Tuning a minibinder against a bacterial monooxygenase

The target is a bacterial monooxygenase, and the site is a mostly helical patch on its surface, approached here by an 89-residue minibinder. All structures are computer models, and every effect on binding is a prediction drawn from those models, not a measurement.

Target sequence: MELISTHSTCKDSNLMPKLTIIADITAKSDQVELVKTELIKLIETTRAEEGCVQYDLHQDNENPAHFLFFELWESRDLWQAHMAAPHLAEFKAATEGAVEDIVIHEMTQVA

Starting binder: GRRRLSASERRLAELIAELLERVLRRAYPSNEEKREKLLREYLEFYMAKAEEEGVDYDRAVEAAEEYLRSGKEFPVDMLEHILKAGRAR

The two are predicted to dock like this:
């Protein structure tokens, strides 16, 4: 019996790969609580955006001024719309002068 | 819109709208209603921010035109860069 001829493997891996974003944010040492508060404000709104699959904030156990977002997006295009949104611009305004460094890595999950 | 916009301010709005439309059309290719809603919302926010910060519209227009002429795809910080280019020194 069977499924003889048509194995249905051809399309299930053809969805566009999701985009992984790793964003490292380092607050100035005297601004850690402000930056933490403003980063937390992004979460509910960002998780409601179309295309946001995961959006999780972490604080470094060895350096409390260092935060990391792990993000998963359905596409880079949807992530770019997120980066242009007012709530991100509001975060940048609210933390102006309080952030030492932001580094964003765009990655593709391989395993 | 209740106040009158200068020619440079209107030009900046047109350029930012074009850049936003490129981003939103790629993100929402089939949802014209959402694209129009978000375009209006994002544009109104950025133009209000430019006014609040006292941006020099001629310098911001020059920065936006440079992005359009470069042929680069939308960099994630493009709008922030455009507004910063218009800030006083």
């Amino acid at each position: 019996m069977e499924l003889i001829s048509t194995h249905s493997t051809c399309k299930d891996s053809n969805l566009m790969p999701k985009l992984t974003i790793i964003a490292d944010i380092t607050a100035k040492s005297d601004q850690v609580e402000l930056v933490k508060t403003e980063l937390i404000k992004l979460i509910e709104t960002t998780r409601a955006e179309e295309g946001c699959v995961q959006y999780d904030l972490h604080q470094d156990n060895e350096n409390p001024a260092h935060f990391l977002f792990f993000e998963l997006w359905e596409s880079r295009d949807l992530w770019q719309a997120h980066m242009a949104a007012p709530h991100l611009a509001e975060f940048k305004a609210a933390t102006e002068g309080a952030v030492e460094d932001i580094v964003i890595h765009e990655m593709t999950q391989v395993a | 819109g209740r106040r009158r916009l200068s020619a440079s301010e209107r030009r900046l709005a047109e350029l930012i709208a074009e850049l936003l439309e490129r981003v939103l059309r790629r993100a929402y290719p089939s949802n014209e209603e959402k694209r129009e809603k978000l375009l209006r919302e994002y544009l109104e926010f950025y133009m209000a921010k430019a006014e609040e910060e006292g941006v020099d519209y001629d310098r911001a227009v020059e920065a936006a035109e440079e992005y359009l002429r470069s042929g680069k795809e939308f960099p994630v910080d493009m709008l922030e860069h455009i507004l910063k280019a218009g800030r006083a020194r």

The site runs mainly from target R76 to E96, with E50 alongside. Each variant adds mutations to the incumbent, the best design so far, and they are carried forward only if the variant beats it. Mutations always refer to the binder.

Variant 1 combines R26K, A27F and F45W. In binder helix 1, R26 forms a salt bridge with target D77 and A27 rests against target L78, while F45 in helix 2 covers target P86, A89 and E90. The predicted effect is strongly negative, and the model finds no reliable placement for the binder. Added bulk at positions 27 and 45 may crowd the interface, though neither can be blamed alone.

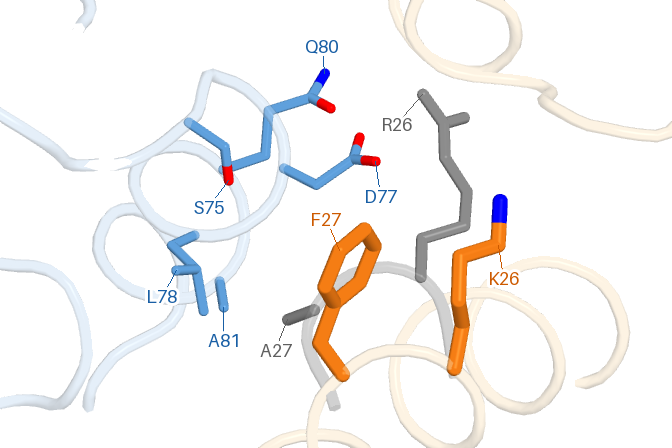
A27F and R26K near target D77, L78 and A81, with old side chains in gray, new ones in orange and target residues in blue. These views use one predicted model apiece and draw its polar contacts as dashes; only those that persist from model to model count as bonds in the text.

Variant 2 makes Y46M and V76S. Binder Y46 hydrogen-bonds to the backbone of target A84 and touches A84 and A89, while binder V76 sits against target W79 and M83. The pair is predicted to impair binding severely, leaving the bound arrangement uncertain. Methionine lacks the tyrosine hydroxyl and serine offers little to nonpolar neighbors, so two supports may be lost at once.

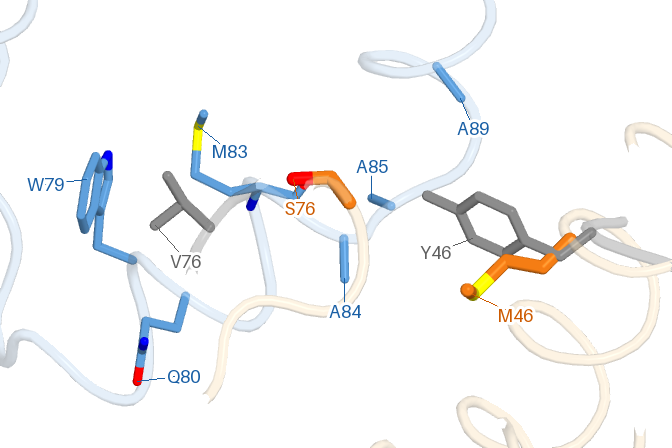
V76S and Y46M overlaid on the incumbent's pose, near target W79, M83, A84 and A89.

In variant 3, K34N replaces a lysine paired with target E50, and F74S replaces a loop residue that touches target A84 and hydrogen-bonds through its backbone to target Q80. Predicted binding is about unchanged, so the incumbent stays. Binder N34 only grazes target E50, and binder S74 has no lasting partner. Binder P75 and V76 now meet target A84, with the valine leaving target M83, a rearrangement that may offset the losses.

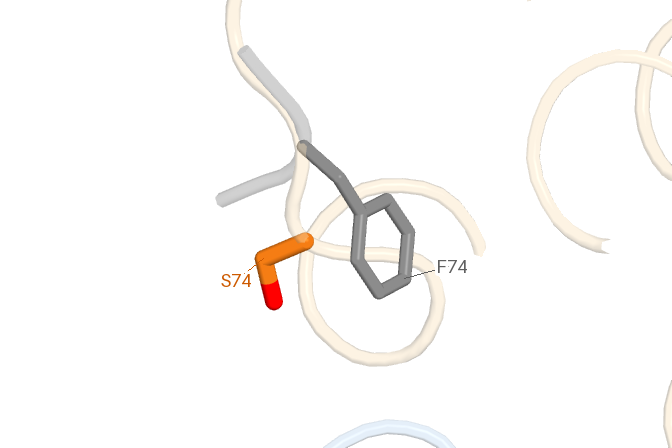
F74S with the old binder overlaid on the new pose, and no target residue close enough to draw.

Variant 4 brings V23H, A27H and Y42L. Binder V23 lies against target Q80 and A81, binder A27 against target L78, and binder Y42 across target A84, A85 and P86. Their predicted effect is negative and large, and no dependable complex emerges. Polar histidines may fit poorly where small nonpolar groups sat, and leucine probably covers less surface than the tyrosine ring.

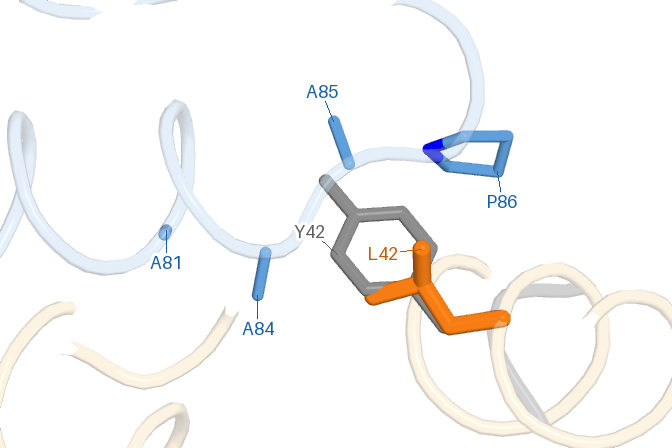
Y42L overlaid on the incumbent's pose, beside target A81, A84, A85 and P86.

Variant 5 carries F45R, V76Y and L79D. These replace the ring over target P86, A89 and E90, the valine on target W79 and M83, and a leucine that just brushes target A84. The set is predicted to impair binding. Binder R45 hydrogen-bonds to the backbone of target A84 but gives up E90, and binder Y76 additionally reaches target I104. Binder D79 finds no regular partner, and binder F74 loses target A84. New contacts need not be gains: the cost of drawing charged groups out of water may outweigh them.

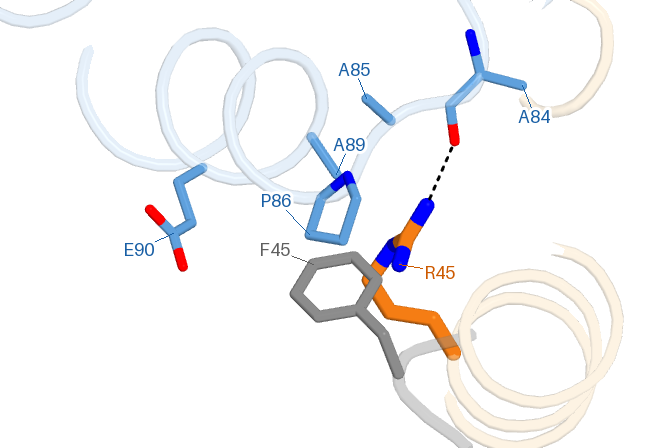
F45R beside target A84, P86, A89 and E90.

Variant 6 joins V23F, K34H and F45R. The old valine contacts target Q80 and A81, the lysine pairs with target E50, and the phenylalanine covers the patch around target P86. Binding is predicted to be greatly impaired, and the binder cannot be placed with confidence. Arginine at position 45 has now appeared in two setbacks, but a bulky ring at position 23 could also contribute.

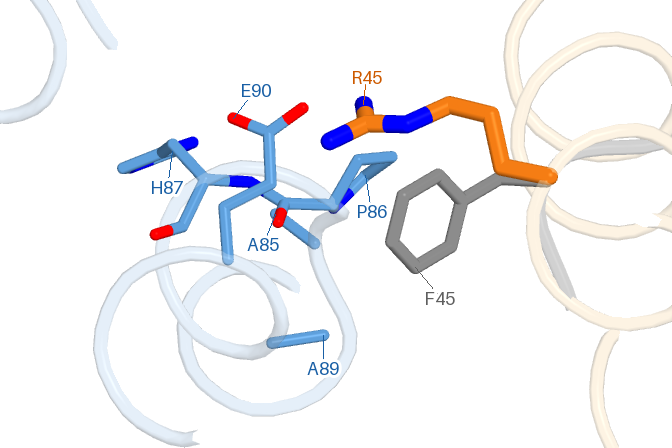
F45R overlaid on the incumbent's pose, near target P86, H87, A89 and E90.

Variant 7 introduces L24S, R26K and F74Y. Binder L24 lightly touches target A81, binder R26 pairs with target D77, and binder F74 meets target Q80 and A84. The predicted effect is roughly neutral. Binder K26 touches target D77 without a salt bridge, while binder Y74 lies against target W79, Q80 and M83 and hydrogen-bonds to E106. Binder E73, P75 and V76 also gain interactions, with target Q80, A84 and M83 respectively. The contacts do not explain why this richer network brings no advantage.

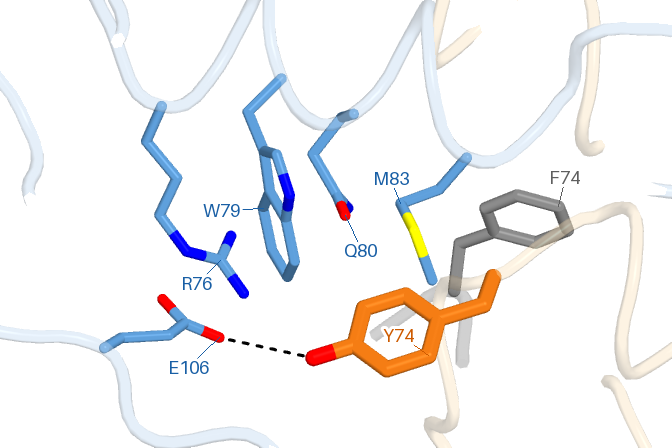
F74Y near target W79, Q80, M83 and E106, with the old binder overlaid on the new pose.

Variant 8 consists of R26K, P75M and E80D. Binder R26 and E80 form salt bridges with target D77 and K92 respectively, whereas binder P75 has no consistent target contact. This combination is predicted to improve binding and becomes the incumbent. Binder K26 still leans on target D77, but both salt bridges are absent from this model, and neither M75 nor D80 of the binder steadily engages the target. The contacts offer no explanation. Replacing proline might relax the backbone of binder helix 4, but that is conjecture.

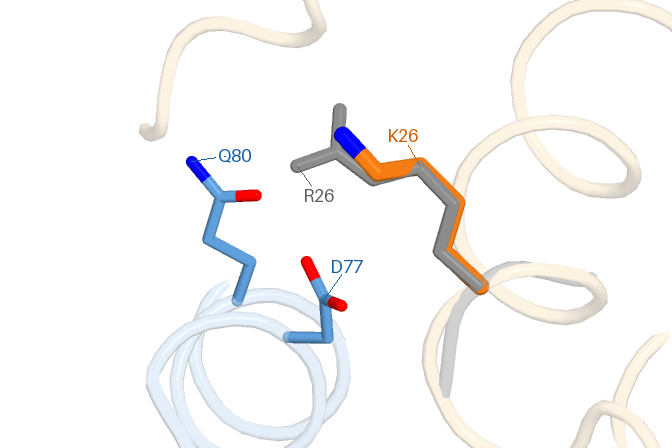
R26K beside target D77 and Q80.

Variant 9 adds F45Y, V76I and M78F. Binder F45 covers target P86, A89 and E90, binder V76 meets target W79 and M83, and binder M78 has no regular target partner. Predicted binding hardly moves, and the mutations are dropped. Binder Y45 keeps the same partners, I76 retains only target M83, and binder F78 remains uninvolved. Position 45 seems to tolerate a hydroxyl when the six-membered ring is preserved.

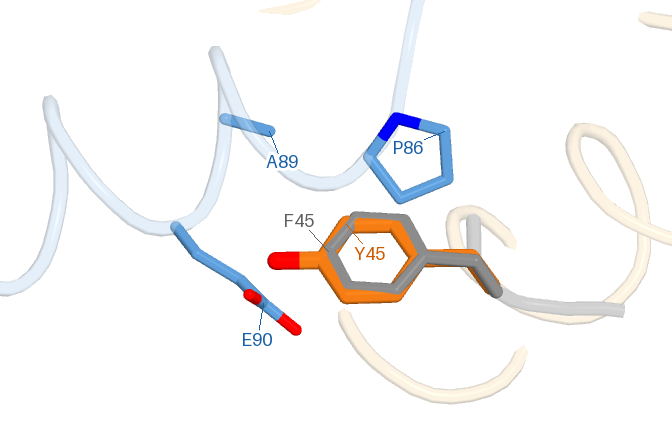
F45Y against target P86, A89 and E90.

Variant 10 makes L20F, E41S and D77G, at binder residues that only skim target A84, P86 and K92 respectively. Here the predicted effect is negative. Binder F20 settles against target A84 while the other contacts stay marginal, so the interface shows no clear cause. Serine and especially glycine are poor helix formers and may unsettle the binder itself.

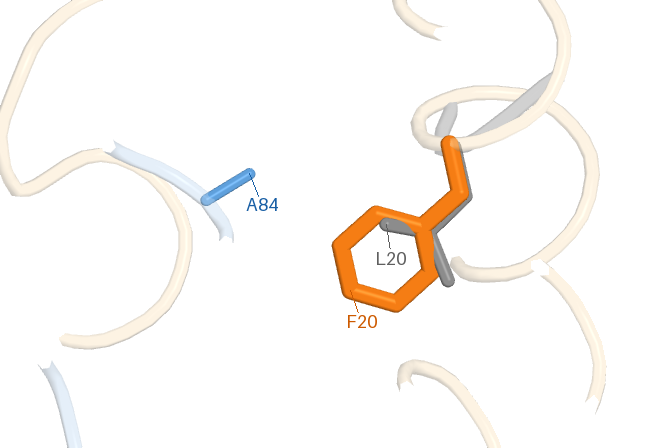
L20F next to target A84.

Variant 11 pairs V23I with Y28F. Binder V23 touches target Q80 and A81, and binder Y28, in the loop after helix 1, touches target E50 and L78. The predicted effect is positive, and both mutations enter the incumbent. The new side chains keep the same partners. Isoleucine may fill its space more snugly, and phenylalanine may suit target L78 better without a hydroxyl to accommodate, but their contributions cannot be separated.

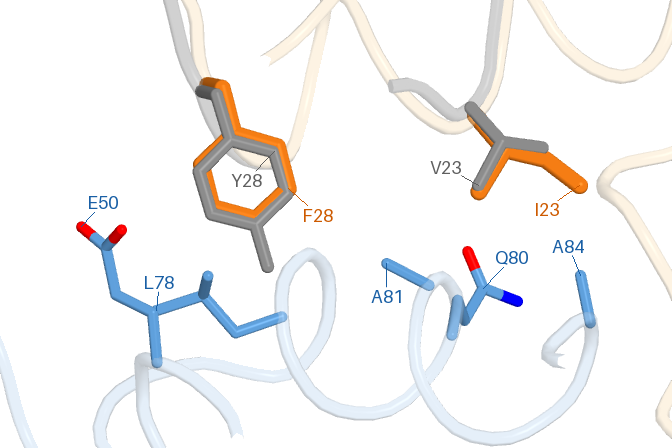
Y28F and V23I near target E50, L78, Q80 and A81.

Variant 12 contains F45V, E73F and V76L. Binder F45 still spans target P86, A89 and E90, binder loop residue E73 has no steady partner, and binder V76 now contacts just target M83. These mutations are predicted to impair binding sharply. Binder V45 reaches only target P86, binder F73 stays unengaged, and binder L76 keeps target M83. Elsewhere, binder L79 gains target A84, while binder Y42 loses a hydrogen bond that the incumbent makes to the backbone of target A81. Reduced coverage at position 45 is a plausible cause.

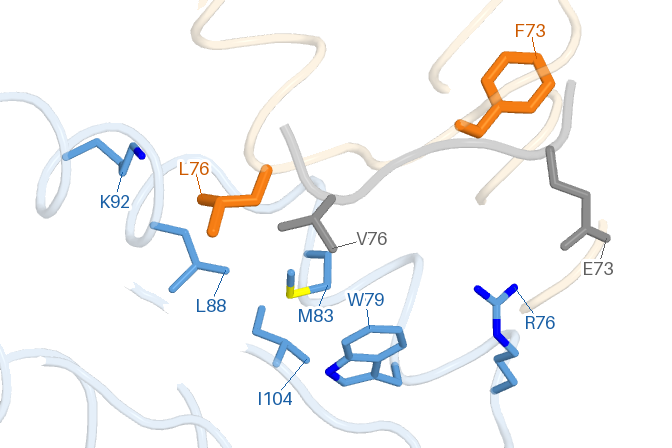
V76L and E73F with target W79, M83, L88 and K92.

Variant 13 makes A13K and K49L. Binder A13 in helix 1 has no persistent target contact, and binder K49 in helix 2 scarcely reaches target A93. The predicted effect is about neutral, leaving the incumbent in place. Neither new residue holds a target contact, which fits a peripheral role for both positions.

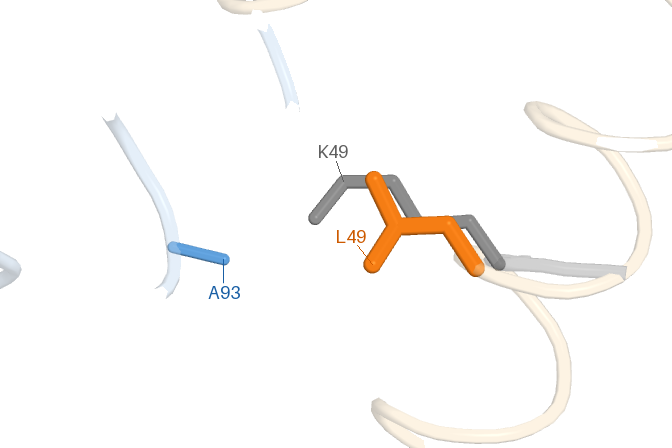
K49L near target A93.

Variant 14 combines F45A, F74G and V76M. They replace the ring over target P86, A89 and E90, the loop residue whose backbone bonds to target Q80, and the valine on target M83. A large negative effect is predicted, with no trustworthy bound structure. Alanine probably leaves the patch around target P86 uncovered, echoing F45V, and glycine may loosen the loop.

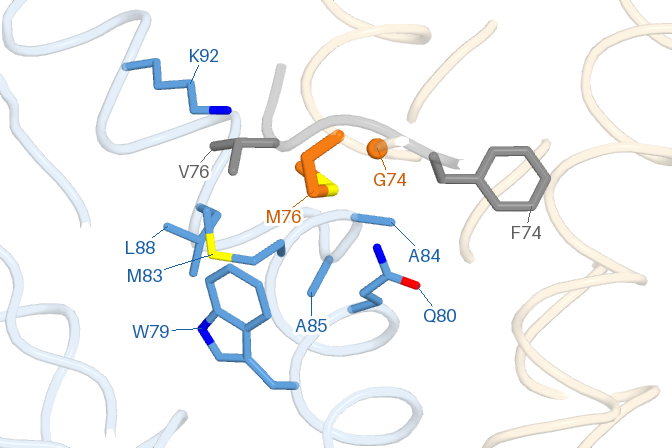
V76M and F74G overlaid on the incumbent's pose, near target W79, Q80, M83 and A84.

Variant 15 couples F74N with V76M, again changing the binder residues that meet target Q80 and M83. Binding is predicted to stay much the same, so neither is kept. Binder N74 makes no lasting contact, binder M76 shifts to target A84, L88 and A89, and binder M75 gains target A84. Since methionine 76 and the loss of ring 74 are tolerated here, suspicion for the previous result falls on F45A or the glycine.

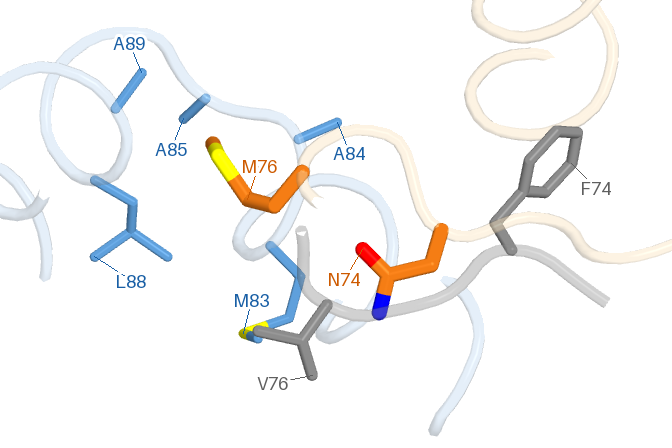
V76M and F74N near target M83, A84, L88 and A89, with the old binder overlaid on the new pose.

Variant 16 brings together K49L, V76M and H81A. Binder K49 grazes target A93, binder V76 rests on target M83, and binder H81 has no regular target partner. The trio is predicted to improve binding and is carried forward. Binder M76 lies against target A84 and A89, binder M75 gains target A84, and binder F74 gains target W79, while binder L49 and A81 make no steady contact. Flexible methionine may help this segment settle onto nonpolar surface when F74 is present. However, V76M and K49L have each appeared in a neutral variant and H81A is never tested alone, so the credit belongs to the combination.

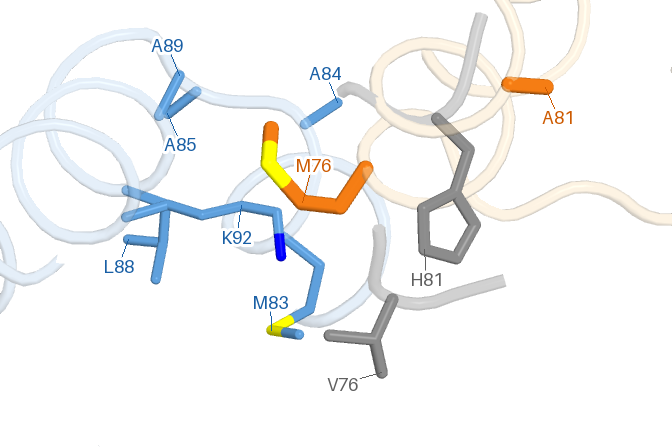
V76M and H81A near target M83, A84, A89 and K92, with the old binder overlaid on the new pose.

Variant 17 applies K26R, A27F and F45W. Binder K26 touches target D77, binder A27 touches target L78, and binder F45 covers target P86, A89 and E90. The changes are predicted to impair binding heavily, and the model settles on no convincing complex. A27F and F45W have now fared badly with either lysine or arginine at position 26, which points to one or both enlarged side chains.

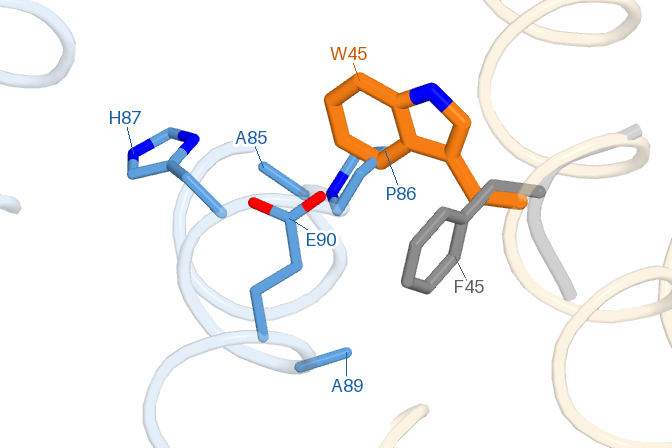
F45W overlaid on the incumbent's pose, near target P86, H87, A89 and E90.

The best design overall is variant 16, carrying V23I, R26K, Y28F, K49L, P75M, V76M, E80D and H81A. Its predicted binding is far better than that of the starting binder, and its interface is modelled with confidence.

Final binder: GRRRLSASERRLAELIAELLERILRKAFPSNEEKREKLLREYLEFYMALAEEEGVDYDRAVEAAEEYLRSGKEFMMDMLDAILKAGRAR

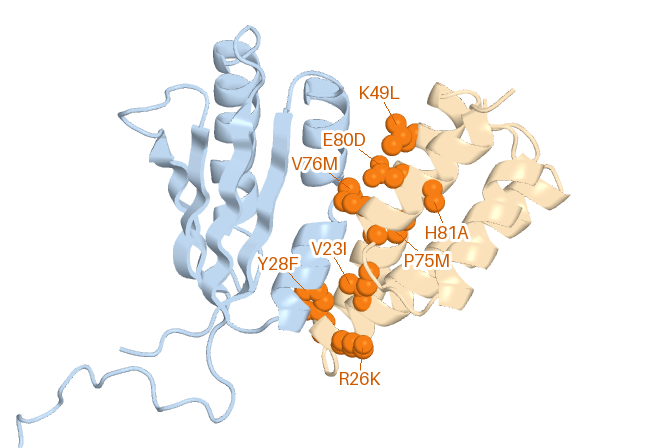
The final complex, with the target in pale blue, the binder in pale orange and side chains that differ from the start as orange spheres.

The predictions favor a binder that lays aromatic rings over the target's stretch from A84 to E90, where small side chains leave room to approach the backbone. Binder Y42 and Y46 cover this surface and hydrogen-bond to the backbone of target A81 and A84 respectively. Binder position 45 suits phenylalanine or tyrosine over target P86, A89 and E90. Every variant with a smaller, larger or charged residue there fares worse, although each also carries other mutations.

Around target L78, Q80 and A81, the predictions favor closely fitted nonpolar groups: isoleucine at binder position 23, alanine at 27 and phenylalanine at 28. Binder methionines 75 and 76 add coverage of target A84, the latter also reaching A89, while binder position 74 accepts several side chains. In the final model, binder K34, D80 and R87 form salt bridges with target E50, K92 and E96 respectively. The first two bridges are absent from some variants without a net predicted penalty, and binder R87 is never varied.

On this evidence, the changes to avoid are rings at binder positions 23 and 27, loss of the tyrosines at 42 and 46, new charges against the nonpolar center of the site, and residues likely to weaken the binder's helices.